Side-chain preferences in a nanobody modelled against a CARD protein

A phenylalanine on one of the target's helices, with leucines close by, formed the hydrophobic centre of this site. The target was a CARD domain-containing protein from Bilateria, possibly just one domain of it, and the binder was a 124-residue nanobody. All structures here were computed, and every gain, loss or lack of change in binding is an estimate rather than a measurement.

Target sequence: MDEKHKELLELHRSKFVRAIDVDRIYSILKSADVLSDDDISTINSQTSKTAKVEKLLDILPSKGMLAFQNLCHALETTYPHLLTLMFLGGNHKNATVATLTI

Starting nanobody: QVQLQESGGGLVQAGGSLRLSCAASEHTDSMLLLGWFRQAPGKEREFVAAITGRGGPTYYADSVKGRFTISRDNAKRTQYLQMSSLKPEDTAVYYCAAVPWREVYSPNEFDVYWGQGTQVTVSS

Predicted structure:
């Protein structure tokens, strides 16, 4: 996972832990080969919903360069307010002013 | 790069309505997020509304919920902000924003693209 994506996930960690039910996003993350069956078993062994999300967020940074993008695909239909928070909430590092010329 | 241009701002009396448009150089389905922000004189730019580029879920600031509606038209490459029950405190420059999916796939820092803004003035 890219360092900028790791930083963004860490910045919003508490919001993710409060909002996400991991069962809603497993199928997308597994079909994209982000999570293995062993990873899902490890996450599911946690005793609470919040502990499962904590474990997911501990594992994801090690799951390759496409892990973040596939998380965003999973969130697009399940938790779109988390996408809004990450990309449009607060001070984004890179803002570009654009004008459409006709 | 995504080019964005707002239109539809103006002067309106309190209780009135306006529809803002934001034309884009790309189809809205290529965007992760579309949104509107506003900035009143002497204040920071604040979030107003967002919609996923594929026309899915919407999200609103509490101050505009129930009064404003964001939408998009992929074929016209346009997002809209329908504003109703306008109040003097809604007076601001309104900016449209877009986050392309390709920015999410980039290994570099991703950009939020902004329009130049359109003035909305609500008189009492």
């Amino acid at each position: 996972m890219d360092e900028k994506h790791k930083e963004l996930l860490e910045l919003h960690r508490s919001k993710f832990v409060r909002a996400i039910d991991v069962d809603r996003i497993y199928s997308i993350l597994k079909s994209a080969d982000v999570l293995s069956d062993d990873d899902i078993s490890t996450i599911n062994s946690q005793t609470s919903k919040t502990a499962k999300v904590e474990k997911l967020l501990d594992i994801l940074p090690s799951k390759g360069m496409l892990a973040f993008q596939n998380l965003c695909h999973a969130l697009e239909t399940t938790y779109p307010h988390l996408l809004t928070l990450m990309f449009l909430g607060g001070n984004h590092k890179n803002a570009t002013v654009a004008t459409l010329t006709i | 790069q995504v080019q964005l241009q707002e239109s539809g701002g103006g002067l309106v009396q309190a209780g009135g309505s306006l529809r803002l448009s934001c034309a884009a150089s790309e189809h809205t389905d290529s965007m992760l997020l579309l949104g509107w922000f506003r900035q009143a004189p002497g204040k920071e730019r604040e979030f107003v509304a967002a919609i996923t580029g594929r026309g899915g879920p919407t999200y609103y600031a509490d101050s505009v919920k129930g009064r404003f509606t964001i939408s998009r038209d992929n074929a016209k490459r346009t997002q809209y902000l329908q504003m109703s029950s306008l109040k003097p405190e809604d007076t601001a420059v309104y900016y449209c924003a877009a986050v392309p999916w390709r920015e999410v796939y980039s290994p570099n820092e991703f950009d939020v693209y902004w329009g130049q803004g359109t003035q909305v003035t609500v008189s009492s």

Numbering is sequential along each chain, with no antibody scheme. That phenylalanine, target F87, was initially covered by binder L32 and L33 in CDR1 and V99, V104 and F110 in CDR3. CDR2 lay against target E76, P80, H81 and T84. Substitutions always refer to the binder, and each mutant was built on and compared with the working design, meaning the best one so far.

V104T/N108T was predicted to impair binding severely. In CDR3, V104 had packed against target F68, Q69, C72 and F87, while N108 had no stable partner. The mutant could not be placed reliably. Threonine resembles valine in shape but brings a hydroxyl, which may have been costly in that largely nonpolar pocket.

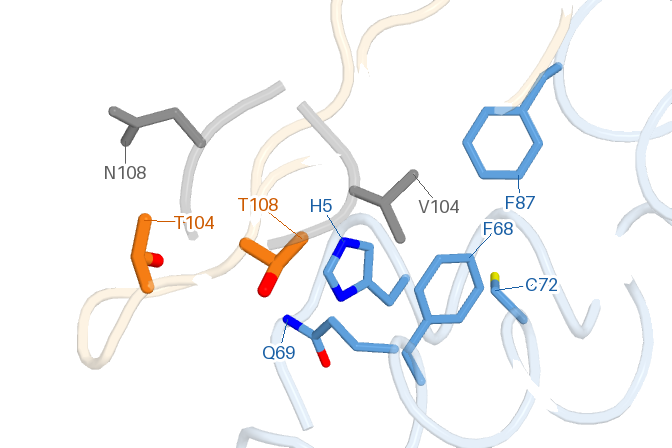
V104T/N108T overlaid on the earlier pose near target F68, Q69, C72 and F87, with old side chains gray, new ones orange and target residues blue. Each close-up shows one of several predicted models, with close polar atoms joined by dashes; the description keeps to bonds found in a majority of the models.

A50R/V104P also greatly impaired predicted binding, leaving no trustworthy model of the complex. A50 in CDR2 had only grazed target T84 and L88, an unpromising place for a long, charged arginine. V104 had a backbone hydrogen bond to target Q69, and proline, which restricts the backbone and lacks an amide hydrogen, could have disrupted it.

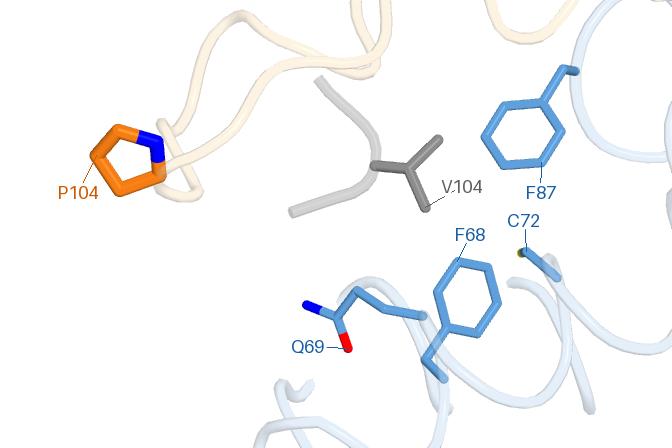
V104P overlaid on the earlier pose beside target F68, Q69, C72 and F87.

W101F/Y105G was predicted to impair binding. Of the target residues that W101 had covered (C72, H73 and E76), phenylalanine kept only H73. Glycine gave up the tyrosine's packing on target Q69 and H73 and its hydrogen bond to H73. The binder moved and V104 left its pocket, suggesting that trimming both CDR3 aromatics together removed too much support.

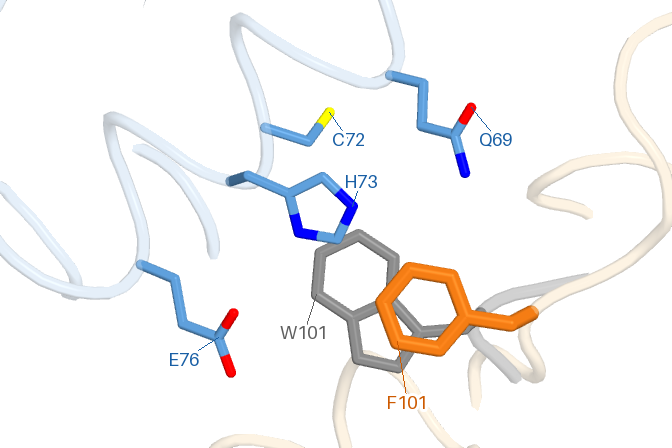
W101F with target Q69, C72, H73 and E76.

With A97M/Y105Q/P107F, predicted binding fell sharply and no dependable pose emerged. These CDR3 substitutions took away the ring lying on target Q69 and H73, and added bulk where A97 had brushed target L88 and P107 had brushed target D2. Lost packing and crowding were both plausible causes.

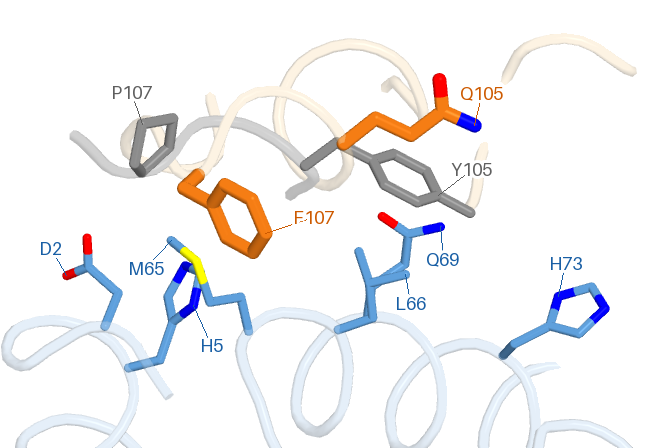
Y105Q/P107F among target D2, H5, M65, L66, Q69 and H73.

L33F/A50I/V112L was predicted to impair binding. L33 had packed on target L83, F87 and L88, whereas phenylalanine only skimmed F87. I50 gained target T84, and L112 in CDR3 added target H92 to its L88 contact, but the pose shifted and binder F47 and Y59 both lost T84. Larger hydrophobic side chains apparently fitted this patch less well as a set.

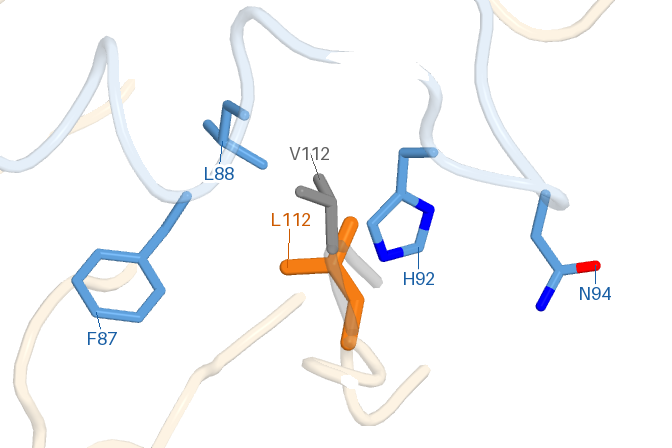
V112L beside target F87, L88, H92 and N94.

For Y59R/A97L, the prediction was again impaired binding. Y59 had rested on target H81 and T84. Arginine packed on target Y79 and H81 and hydrogen-bonded to the target's T78 backbone, but came near target R24, whose like charge probably repelled it. L97 made little contact. As the binder shifted, its R54 lost a salt bridge to target E76.

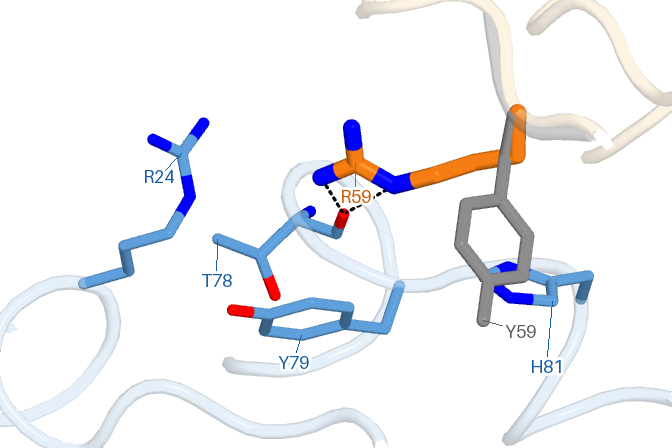
Y59R near target R24, T78, Y79 and H81, with the old binder laid onto the new pose.

L33I/P57F left predicted binding about the same and was not kept. Isoleucine held on to target L83 and L88 and exchanged F87 for T84. In CDR2, F57 retained proline's contact with target P80 and reached T77. Any gain may have been offset in CDR3, where Y105 lost its hydrogen bond to target H73.

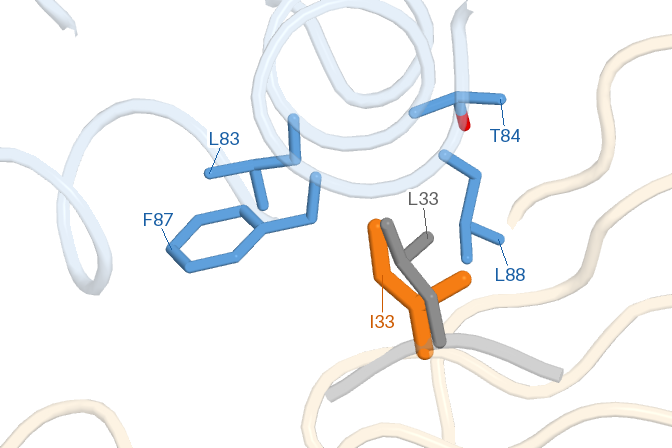
L33I against target L83, T84, F87 and L88.

P57V/P107R/D111Y had little predicted effect on binding, so the working design stood. Valine packed on target P80 as proline had, R107 only grazed target D2 and K4, and Y111 in CDR3 settled against target T96. These positions seemed to be tolerant edges of the interface.

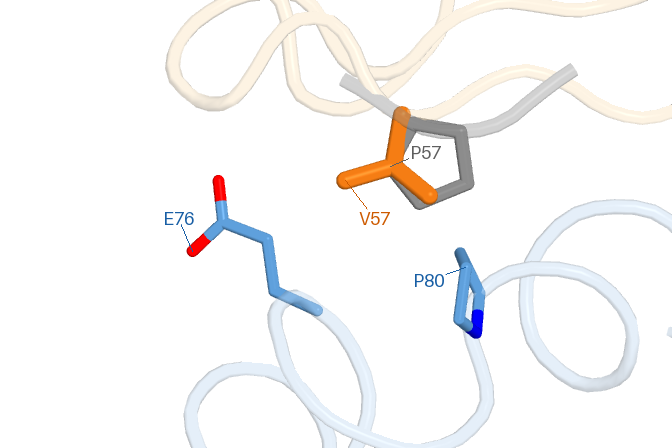
P57V beside target E76 and P80.

L33I/P57R/W101N was predicted to impair binding drastically, and no reliable complex was obtained. Since L33I had appeared in a neutral mutant, suspicion fell more on the other two. Arginine put a charge by target P80, and asparagine offered little of the broad surface that tryptophan had laid over target C72, H73 and E76.

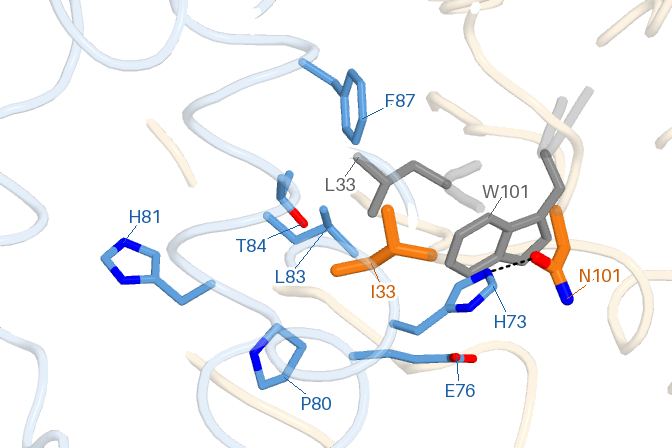
L33I/W101N with target H73, E76, P80, L83 and F87.

A large drop in predicted binding followed L32Y/L34I/D111T. L32 had packed on target F87, while L34 had only brushed target L88 and D111 lay loosely by target H92, N94 and T96. There was no credible pose to inspect, but a larger ring with a hydroxyl may have been hard to accommodate beside F87.

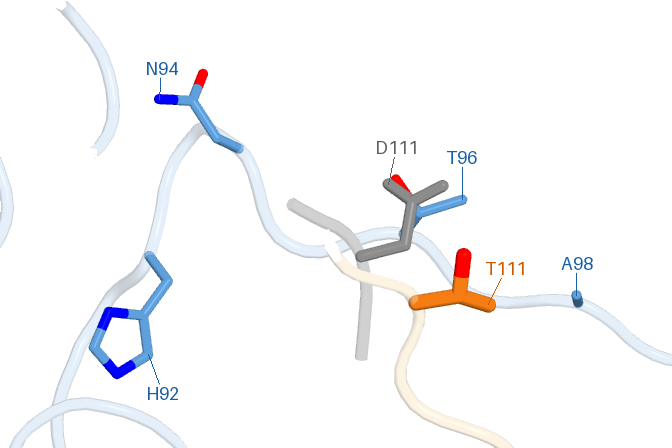
D111T near target H92, N94, T96 and A98.

V104M/S106H/V112P was predicted to impair binding heavily, again without a settled pose. Methionine is hydrophobic but longer than the valine that fitted between target F68, C72 and F87. Histidine added bulk near target H5, and proline constrained the backbone beside target L88. Every mutant altering V104 had fared badly, though each carried other substitutions too.

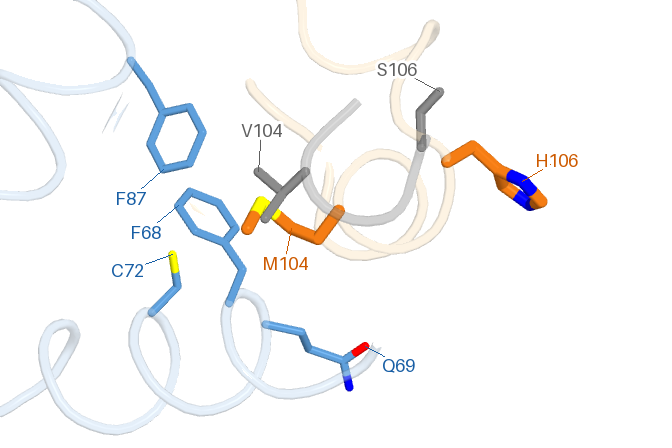
V104M/S106H with target F68, Q69, C72 and F87.

L33F/R54Y/F110G gave a steep predicted loss of binding and could not be positioned with confidence. It removed the salt bridge from R54 to target E76 and the ring that had packed on target L8, F87 and H92. It also repeated L33F, which had made poor contact earlier. Any of these could have contributed.

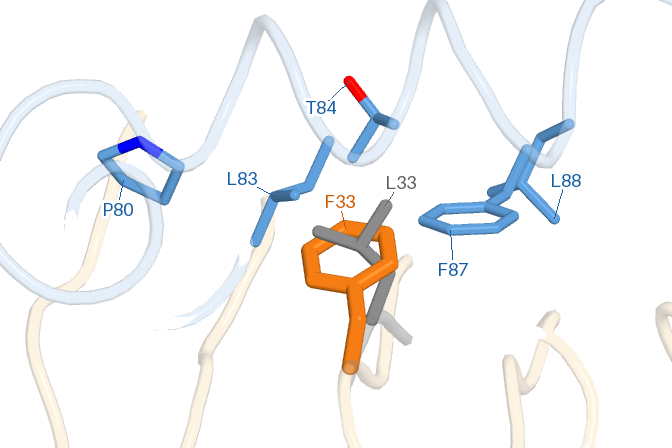
L33F among target P80, L83, T84, F87 and L88.

Predicted binding was essentially unchanged by L32I/T52S/S106A, which was not carried forward. In a shifted pose, I32 packed on target C72 and L83 in place of F87, and S52 in CDR2 hydrogen-bonded to target E76. A106 remained marginal, and binder V99 lost target L88. These conservative replacements appeared to trade contacts evenly.

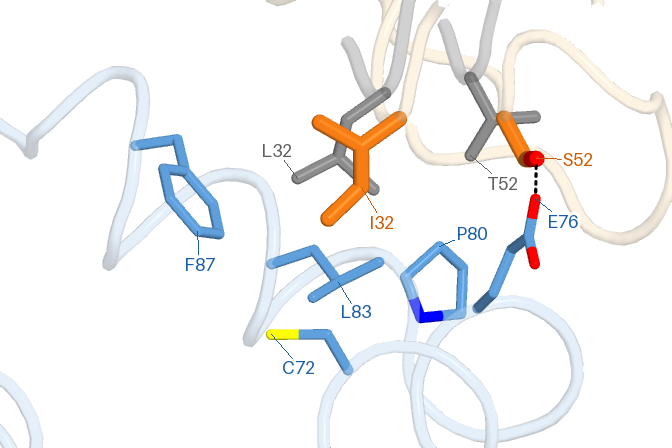
L32I/T52S with target C72, E76, P80, L83 and F87.

L32R/Y105N/P107V was predicted to impair binding profoundly, with no convincing placement on the target. Arginine brought a charge to the position that had covered target F87, and asparagine removed the aromatic face from target Q69 and H73. Both seemed likelier causes than valine at the peripheral position 107.

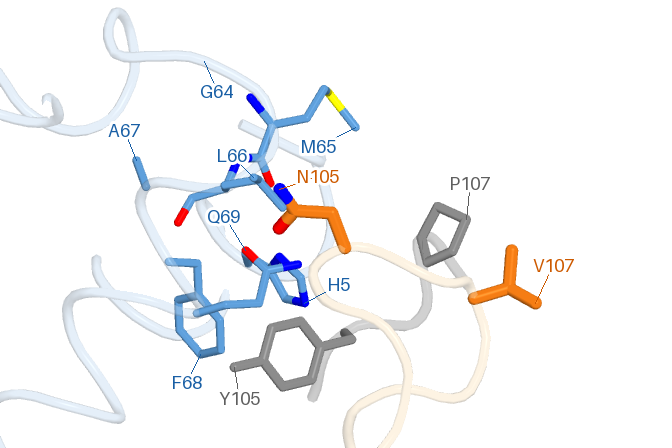
Y105N/P107V overlaid on the earlier pose near target H5, M65, L66 and Q69.

M31I/W101F/F110Y looked far worse for predicted binding, and its pose was unresolved. M31 in CDR1 had no lasting target contact, and W101F reduced the ring over target H73. F110Y added a hydroxyl near target L8 and F87, where it may have lacked room or a partner, although its effect was not isolated.

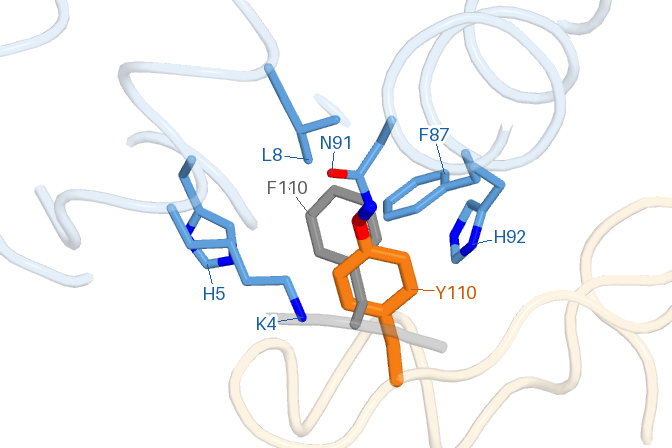
F110Y near target H5, L8, F87 and H92.

P57S/N108T/D111H was predicted to improve binding and became the working design. Serine still packed on target P80, while T108 and H111 only grazed target K4 and L100, respectively. Those contacts explained little. The gains lay elsewhere: R54 hydrogen-bonded to target H73, the V104 backbone bonded to target H5, and Y105 reached target L66. The loops may have seated better. The presence of N108T here also pointed to V104T as the likelier problem in their earlier pairing.

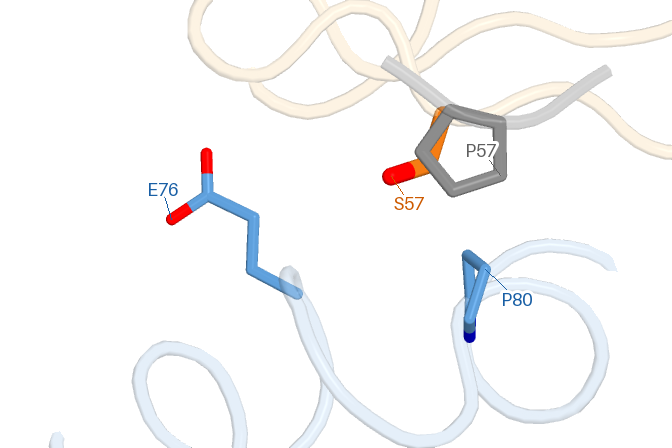
P57S beside target E76 and P80.

L34G/P100E/E103Q improved predicted binding further, and all three substitutions were kept. None of these positions, one in CDR1 and two in CDR3, touched the target steadily before or after. The pose shifted, bringing L32 onto target C72 and E76, while L33 left target F87, S57 left target P80 and the salt bridge from R54 was lost. Adding a glycine and removing a proline may have let the loops rearrange, but the contacts did not establish a cause.

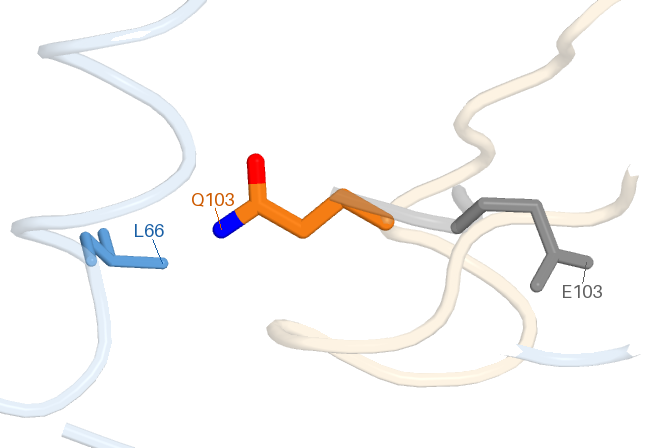
E103Q near target L66, with the old binder laid onto the new pose.

Y59V/W101F was predicted to improve binding, and it too was carried forward. Y59 had by then been packing only on target H81, and the compact valine reached both P80 and H81. F101 lay on target H73, where tryptophan had moved to Q69. L33 regained target F87 and S57 regained target P80, suggesting that smaller side chains allowed a closer fit. W101F had appeared in two impaired mutants, so its value probably depended on the accompanying substitutions and the pose.

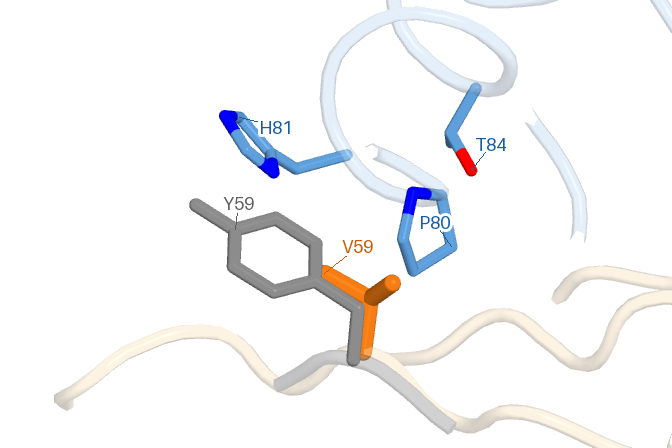
Y59V against target P80, H81 and T84.

H111Q/Y113R made no appreciable difference to predicted binding and was set aside. H111 now packed on and hydrogen-bonded to target T101, and glutamine did the same, so either polar side chain seemed adequate. In CDR3, R113 gave up most of the tyrosine's contact with target T99, and binder W114 lost target A98, at little apparent cost.

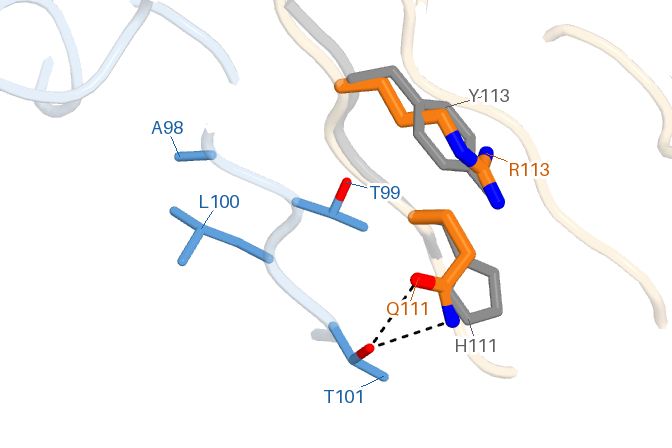
H111Q/Y113R along target A98, T99, L100 and T101.

The best design overall combined L34G/P57S/Y59V/P100E/W101F/E103Q/N108T/D111H. It was predicted to bind far better than the starting nanobody, with a confidently modelled interface.

Final nanobody: QVQLQESGGGLVQAGGSLRLSCAASEHTDSMLLGGWFRQAPGKEREFVAAITGRGGSTVYADSVKGRFTISRDNAKRTQYLQMSSLKPEDTAVYYCAAVEFRQVYSPTEFHVYWGQGTQVTVSS

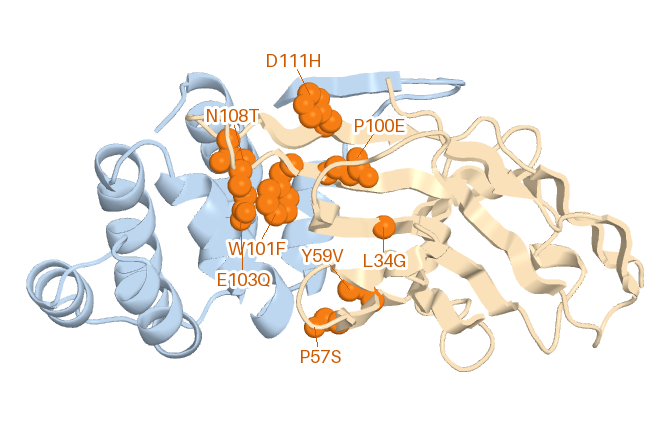
The whole final complex, with the target pale blue, the binder pale orange and side chains that differ from the start as orange spheres.

Taken together, the predictions favored nonpolar cover of target L83, F87 and L88, supplied by binder L32, L33, F37, A97, V99 and F110. Leucine suited positions 32 and 33, and isoleucine was tolerated. F110 was central in the final model, packing on target H5, F68, Q69, F87 and I102. Around target E76, P80 and H81, the models favored a compact CDR2 with S57 and V59, and hydrogen bonds to E76 took the place of the original salt bridge. An aromatic at binder position 101 covered target H73.

The final model also paired CDR3 with the target's C-terminal strand, through backbone hydrogen bonds from F110 to target I102 and from V112 to target L100. Histidine or glutamine at position 111 bonded to target T101, and T108 bonded to target H5 and Q69. That arrangement argues against proline at 112.

The predictions disfavored mutants with arginine at 32, 50, 57 or 59, larger rings at 32 or 33, or replacements for F110. Changes to V104 and Y105 also accompanied losses in the starting pose, although neither was a steady contact in the final one. Since substitutions were always made in groups, these are inferred preferences. The predicted gains came with modest or smaller side chains at the rim and changes within the loops, while the hydrophobic residues facing target F87 were retained.